# A nanobody against a RelE/ParE family toxin

How does a protein grip a surface where greasy side chains sit right beside charged ones? Covering the greasy ones releases water and is usually favorable, but covering a charge is costly unless something takes the water's place. That is the problem posed by this largely helical site on a type II toxin-antitoxin system RelE/ParE family toxin from Hafniaceae.

Here is the target: MNSVFWGNQAVADRMSIFRFLVHKAGAKVAIATDERFIALSSLLSEHPKSGHAINGNMQRRRLIVPHFPFVMVYALESHSVRILRVIHTSRKIAVNYTQKSSFKNHRYQ

And here is the starting nanobody: QVQLVESGGGVVQPGRSLRLSCAASGFTFAYYSMGWYRQAPGKQRELVAYISFFGLDTRYADSVKGRFTISRDNSKNTMYLQMNSLKPEDTAVYYCARGLVLSGDADYWGQGTQVTVSS

Predicted complex (target, then binder):
């Protein structure tokens, strides 16, 4: 089991997302979204290789947030996982697959 | 090791006030949303109050709105619940919770502090 740490920018990303969602979708959606990020950070504690490696760097990974249009970028360290960014997926992942290549089955939200 | 330690409970008369504290250690307190839950004998735990990790967004159970105020001091790693105008129905064990507070699946809980409101 790896320790999980949040980097400062990732926390700032969560704050920006939270404030945006409170304004656009209400507090319930904003809270649920942030709690999803926390739940996934706990997943990474037990399964640190759940994300896909970025540019061949096996220690820098990207995890798609199920049911939400977000990606968590994290660094895999010797004894820990450091969450570096929480990024809104541009035009949603499904939009990036305009030919409907839904190889993964998360389409809600 | 994550620890949450509640304090400030006690026995008080109706209409009086109490202030609960939750001292947090073993994690970066400022990075986690927090909440207070309570459980009366024979009842399920219920959310009392929520505060966002940056401290500006709060939510309250309808039964405590206008009477209770949640706050946090990230420099002291401490969350508070100011409970005014206490009623007998506020009698419960009060728990500090971290993480999945709104969903009720918080990943860490304190041991609880008893609040008893009776004449």
């Amino acid at each position: 089991m790896n320790s999980v740490f949040w980097g400062n920018q990732a926390v700032a990303d969560r704050m920006s997302i939270f404030r945006f969602l409170v304004h656009k979708a209400g507090a319930k959606v904003a809270i649920a979204t942030d709690e999803r990020f926390i739940a996934l950070s706990s997943l990474l504690s037990e399964h640190p290789k759940s994300g896909h490696a970025i540019n061949g760097n096996m220690q820098r990974r990207r995890l798609i947030v199920p049911h939400f249009p977000f990606v968590m970028v994290y660094a895999l360290e010797s004894h820990s996982v450091r969450i570096l960014r929480v990024i809104h997926t541009s035009r949603k992942i499904a939009v990036n697959y305009t030919q409907k290549s839904s190889f993964k089955n998360h389409r809600y939200q | 090791q994550v620890q949450l330690v509640e304090s400030g409970g006690g026995v008080v008369q109706p209409g009086r006030s109490l202030r609960l504290s939750c001292a947090a250690s073993g994690f970066t307190f400022a990075y986690y949303s927090m909440g207070w839950y309570r459980q009366a004998p024979g009842k399920q735990r219920e959310l009392v109050a929520y505060i966002s990790f940056f401290g500006l967004d709060t939510r309250y159970a309808d039964s405590v709105k206008g009477r209770f105020t949640i706050s946090r001091d990230n420099s002291k790693n401490t969350m508070y619940l100011q409970m005014n105008s206490l009623k007998p129905e506020d009698t419960a064990v009060y728990y500090c919770a971290r993480g999945l507070v709104l969903s009720g699946d918080a990943d860490y809980w304190g041991q609880g502090t008893q609040v008893t409101v009776s004449s």

Every structure and every effect on binding here is computed rather than measured. Residues are numbered sequentially along each chain, not by an antibody scheme.

At the start, the binder's CDR1 loop lies against target Trp6, Val11 and Ile38. CDR2 covers the area around target Met15, Phe18 and Ile31, and CDR3 runs past target Glu35. We take the variants in turn, ranking each against the running best, which for now is the starting design.

## The aromatic side chains of CDR1 and CDR2

When Y32V is introduced into the running best, predicted binding to the target is weakened. Binder Tyr32 rests on target Ile38, whereas valine finds no lasting contact, presumably because it is too short. Contacts also shuffle in CDR2, and binder Val101 loses its backbone hydrogen bond to target Glu35.

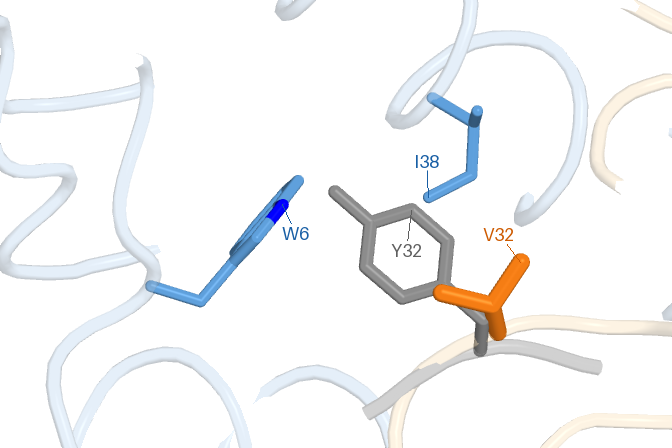
Y32V is shown with target Trp6 and Ile38, with the old side chain in gray, the new one in orange and target residues in blue. These views use one predicted model apiece and draw its polar contacts as dashes; a bond that most other predictions lack is treated as absent in the text.

All told, the Y50E variant is predicted to bind the target far more weakly. Tyr50, in the binder's CDR2, lies against target Ile31, and with glutamate there the complex cannot be modelled reliably. A carboxylate is plausibly a poor substitute for a ring beside a hydrocarbon side chain.

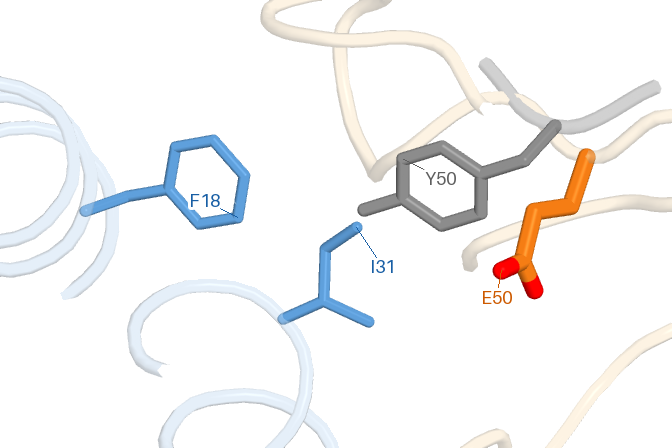
Y50E is shown with target Phe18 and Ile31.

After F54M, the binder is expected to bind much more loosely. Binder Phe54 spans target Met15, Phe18 and Arg19. Methionine is also hydrophobic, but flexible where the ring is flat and rigid. Shape may therefore matter, although the variant gives no trustworthy structure to check.

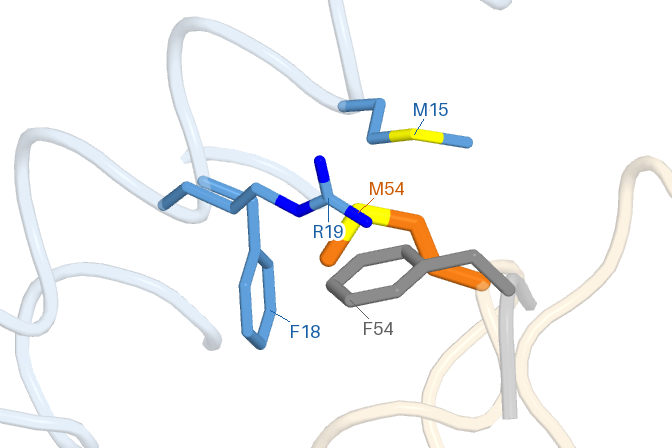
F54M is shown near target Met15, Phe18 and Arg19, with the variant laid onto the earlier design's pose.

## Around target Glu35 and Phe18

With V101A present, the binder's predicted hold on the target stays about the same. Binder residue 101 hydrogen-bonds to target Glu35 through its backbone, which alanine does just as valine did. Nearby contacts rearrange, with binder Leu100 taking over from Leu102 against target Ile31. We keep valine.

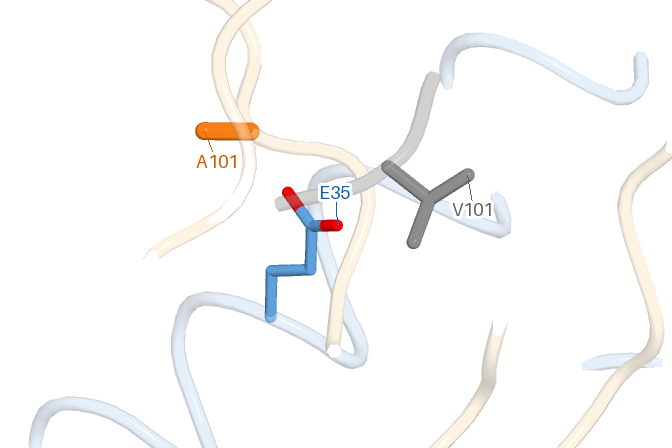
V101A is shown beside target Glu35, with the old binder laid onto the new pose.

When F54G goes into the running best, computed binding is weakened. Glycine gives up the ring's contacts with target Met15, Phe18 and Arg19, but binder Phe53 picks up Phe18, and binder Leu56 reaches Met15 and Arg19. That compensation may soften the loss, though the contacts cannot tell us why methionine fares worse.

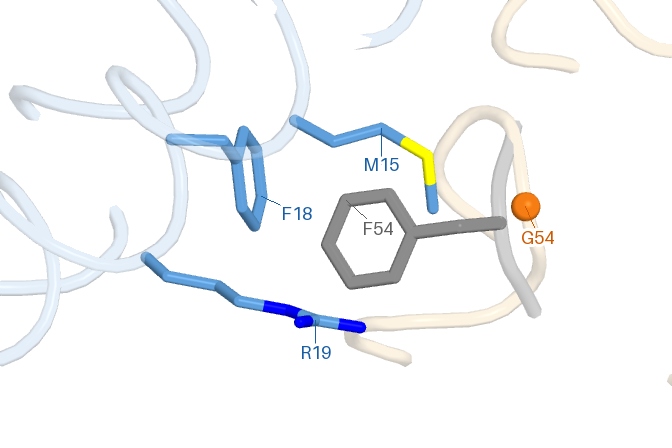
F54G is shown with target Met15, Phe18 and Arg19.

Overall, the G99H variant is modelled as binding far more weakly. Gly99, in the binder's CDR3, only grazes target Glu35 and Ile38, and histidine leaves the binder without a dependable placement. Glycine may be valuable here for taking up so little room, or for the backbone angles it allows.

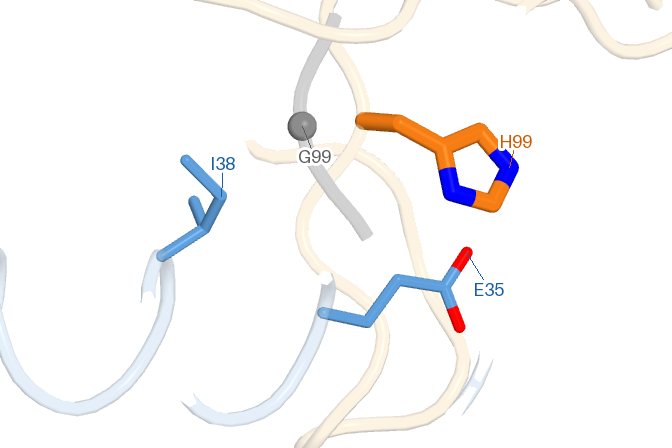
G99H is shown with target Glu35 and Ile38.

After S33Y, the prediction is much looser binding. Ser33, in the binder's CDR1, makes only glancing contact with target Asp34. No convincing complex emerges with tyrosine, so we can only suspect that the ring is too bulky.

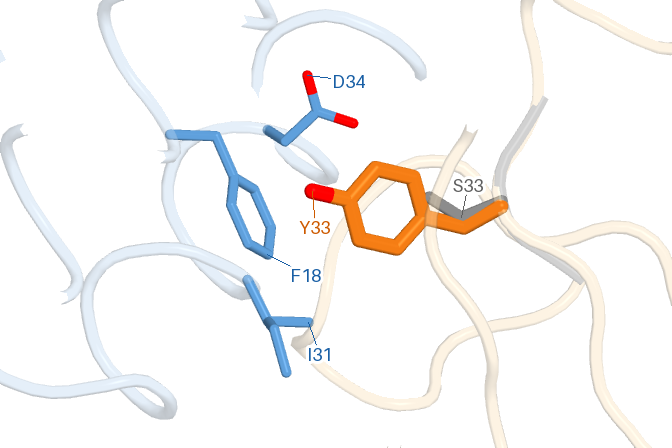
S33Y is shown near target Phe18, Ile31 and Asp34, with the variant laid onto the earlier design's pose.

With Y50A in place, the binder's hold is expected to loosen sharply. The ring that lay on target Ile31 is gone, and the binding geometry again becomes uncertain. Alanine adds no charge, so loss of the tyrosine itself is the simplest explanation for both replacements at this position.

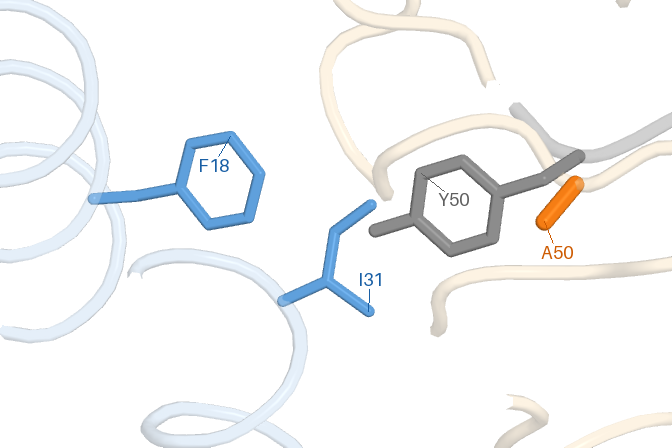
Y50A is shown with target Phe18 and Ile31.

## Beside target Val11 and Arg14

When Y31H is introduced, predicted binding is improved, and this variant becomes the running best. Like the tyrosine before it, binder His31 sits against target Trp6 and Val11 and makes a backbone hydrogen bond to target Arg14. The hydrogen bond to target Asn8 disappears. Perhaps the smaller ring fits more comfortably, but the contacts do not explain the gain.

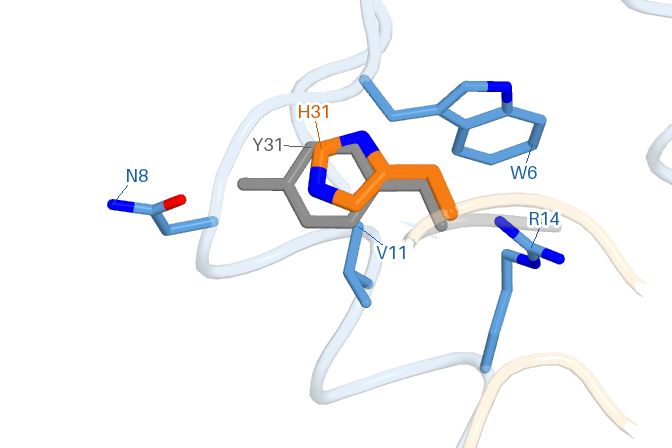
Y31H is shown with target Trp6, Asn8, Val11 and Arg14.

All told, the F53V variant, which carries His31 forward, is computed to bind far more weakly. Binder Phe53 nestles among target Val11, Arg14, Met15 and Asp34, while valine merely brushes Arg14 and Asp34. A short, branched side chain apparently cannot fill the space the ring occupies.

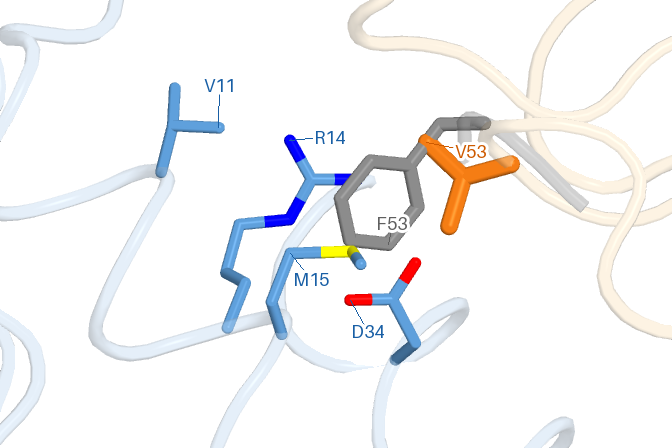
F53V is shown with target Val11, Arg14, Met15 and Asp34.

## Along the target helix from Ile31 to Ala39

After L100R, the binder is predicted to bind about as before, so leucine stays. Binder Leu100 touches target Glu35, Ile38 and Ala39, and arginine keeps Glu35 and Ala39. Its long stem may stand in for leucine, but a positive charge near the glutamate brings no evident benefit.

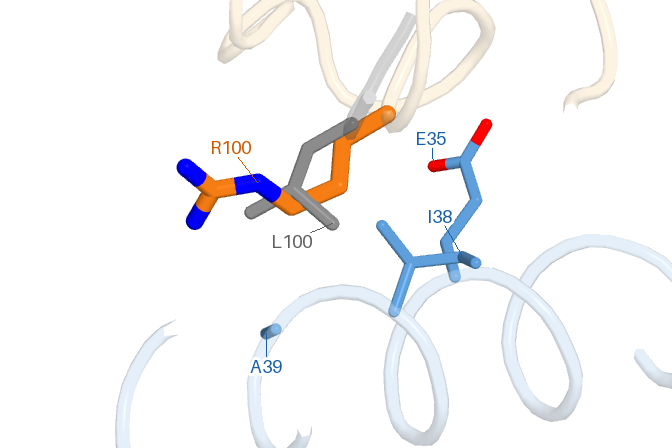
L100R is shown with target Glu35, Ile38 and Ala39.

Once G99M is present, the modelled hold on the target loosens greatly. Where binder Gly99 skimmed target Glu35 and Ile38, methionine yields no reliable arrangement. Even a flexible side chain seems to be too much here.

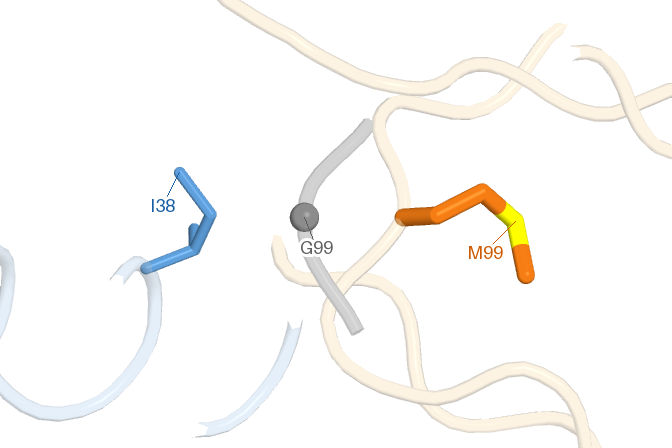
G99M is shown with target Ile38.

When G99I is introduced instead, predicted binding is severely weakened. Glycine's light touch on target Glu35 and Ile38 again gives way to an uncertain complex. A ring, a flexible chain and a branched chain all fare alike, which suggests a need for glycine's small size or backbone freedom.

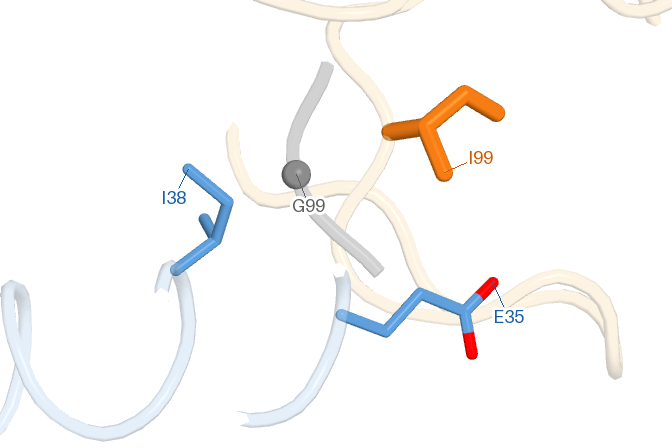
G99I is shown with target Glu35 and Ile38.

On balance, the S33G variant is expected to bind the target no differently. Binder Ser33's faint contact with target Asp34 vanishes, so its side chain seems to contribute little in this design. The running best keeps serine.

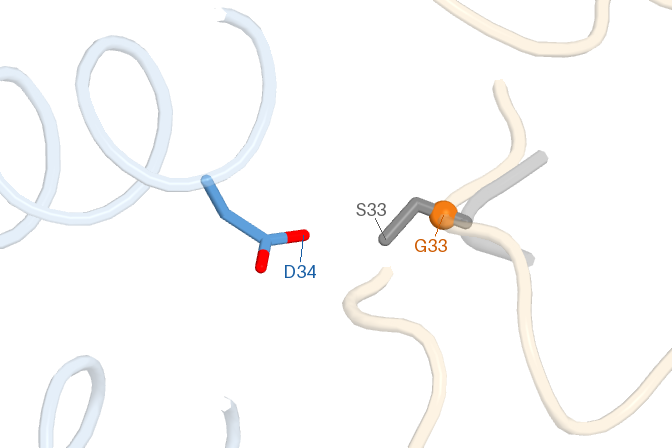
S33G is shown with target Asp34.

After L100P, the binder is predicted to bind tighter, and we carry proline forward alongside His31. Binder Pro100 keeps leucine's contacts with target Glu35 and Ala39 but lets go of Ile38. Around target Glu35, binder Ser33 gains a hydrogen bond and binder Tyr50 and Leu102 gain packing contacts, while binder Ser103 loses its backbone hydrogen bond. Proline restricts the backbone, and it may hold CDR3 in a shape that seats the glutamate better.

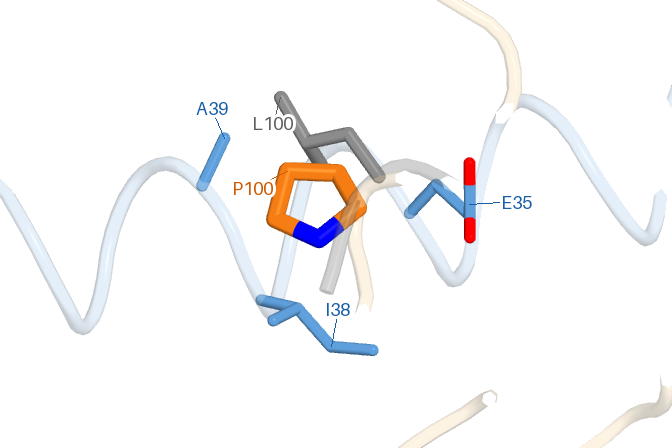
L100P is shown with target Glu35, Ile38 and Ala39.

With S33Y present in this new background, the predicted hold loosens drastically. Binder Tyr33 reaches target Ile31, Asp34 and Ile38 and hydrogen-bonds to Asp34, and binder Ser103 bonds to target Glu35 again. But serine's own bond to Glu35 goes, and binder Tyr50, Ser52 and Phe53 lose target Glu35, Phe18 and Asp34, respectively. The ring seems to make its contacts at its neighbors' expense.

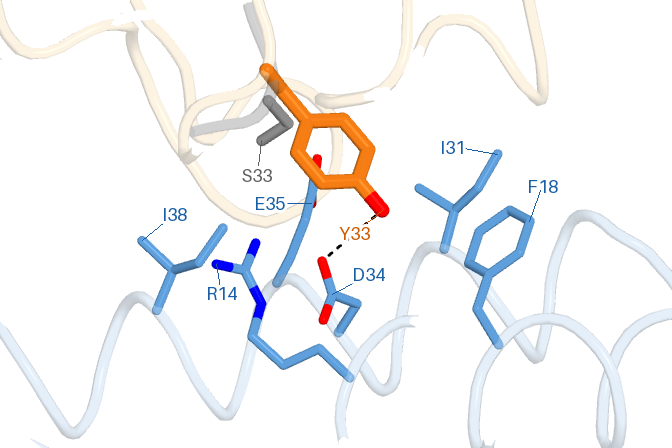
S33Y is shown with target Arg14, Phe18, Ile31, Asp34, Glu35 and Ile38.

When P100D is introduced into the running best, computed binding is greatly weakened. Proline's packing against target Glu35 and Ala39 is exchanged for a negative charge close to that glutamate, which also loses its contacts with binder Ser33 and Tyr50. Repulsion is the likely cause, particularly as arginine was tolerated here.

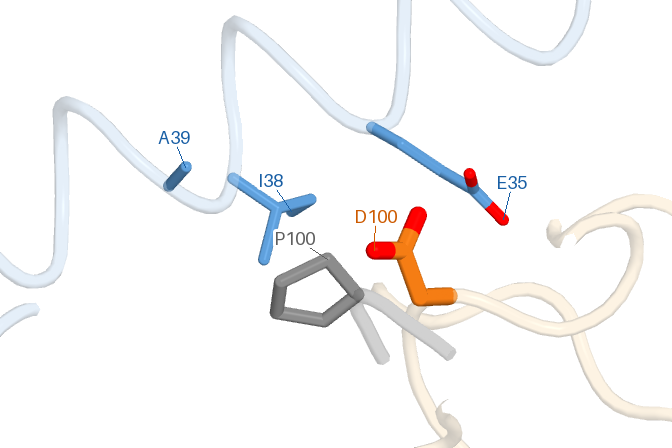
P100D is shown with target Glu35, Ile38 and Ala39.

All told, the V101Y variant is predicted to bind much like the running best, and valine stays. Binder Tyr101 keeps the backbone hydrogen bond to target Glu35 and also leans on that residue. Gains elsewhere, such as binder Arg59 against target Ala27, may be offset as binder Ser33 and Tyr50 part from Glu35.

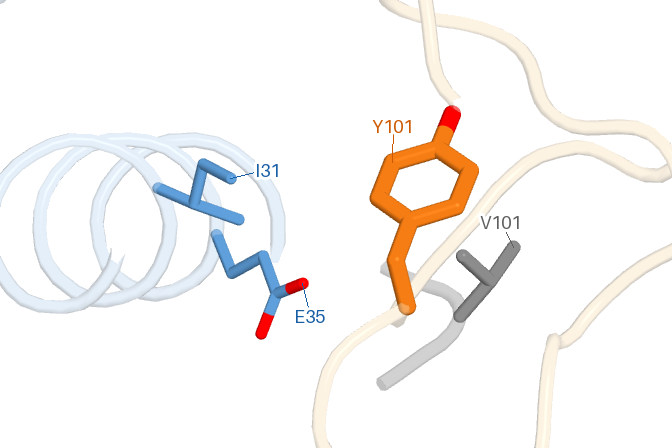
V101Y is shown with target Ile31 and Glu35.

## The interface as a whole

The best design of the series is Y31H/L100P. It is predicted to bind far better than the start, and its interface is modelled with confidence.

Here is its sequence: QVQLVESGGGVVQPGRSLRLSCAASGFTFAHYSMGWYRQAPGKQRELVAYISFFGLDTRYADSVKGRFTISRDNSKNTMYLQMNSLKPEDTAVYYCARGPVLSGDADYWGQGTQVTVSS

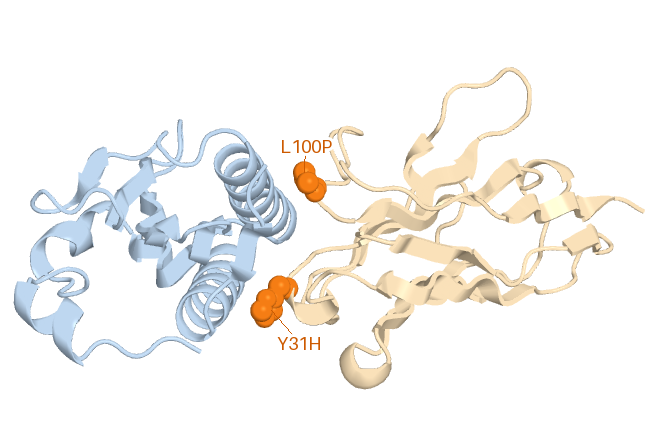
The whole final complex is shown with the target in pale blue, the binder in pale orange and the Y31H/L100P side chains as orange spheres.

So what does this target want from a binder? Over its hydrophobic patches, the predictions favor aromatic rings: binder Tyr32 on target Ile38, Tyr50 on target Ile31, and Phe53 and Phe54 around target Met15 and Phe18. At binder position 31, against target Trp6 and Val11, they prefer histidine to tyrosine.

For target Glu35, they favor neutral hydrogen-bond partners, namely binder Ser33 and the backbone at 101 and 102, with proline at 100 alongside. The side chain at 101 has some latitude, since alanine and tyrosine each do about as well as valine.

The predictions argue against giving up the rings at binder positions 32, 50, 53 and 54, and against placing a negative charge at 100. They also favor leaving room, with a small residue at 33 and glycine at 99.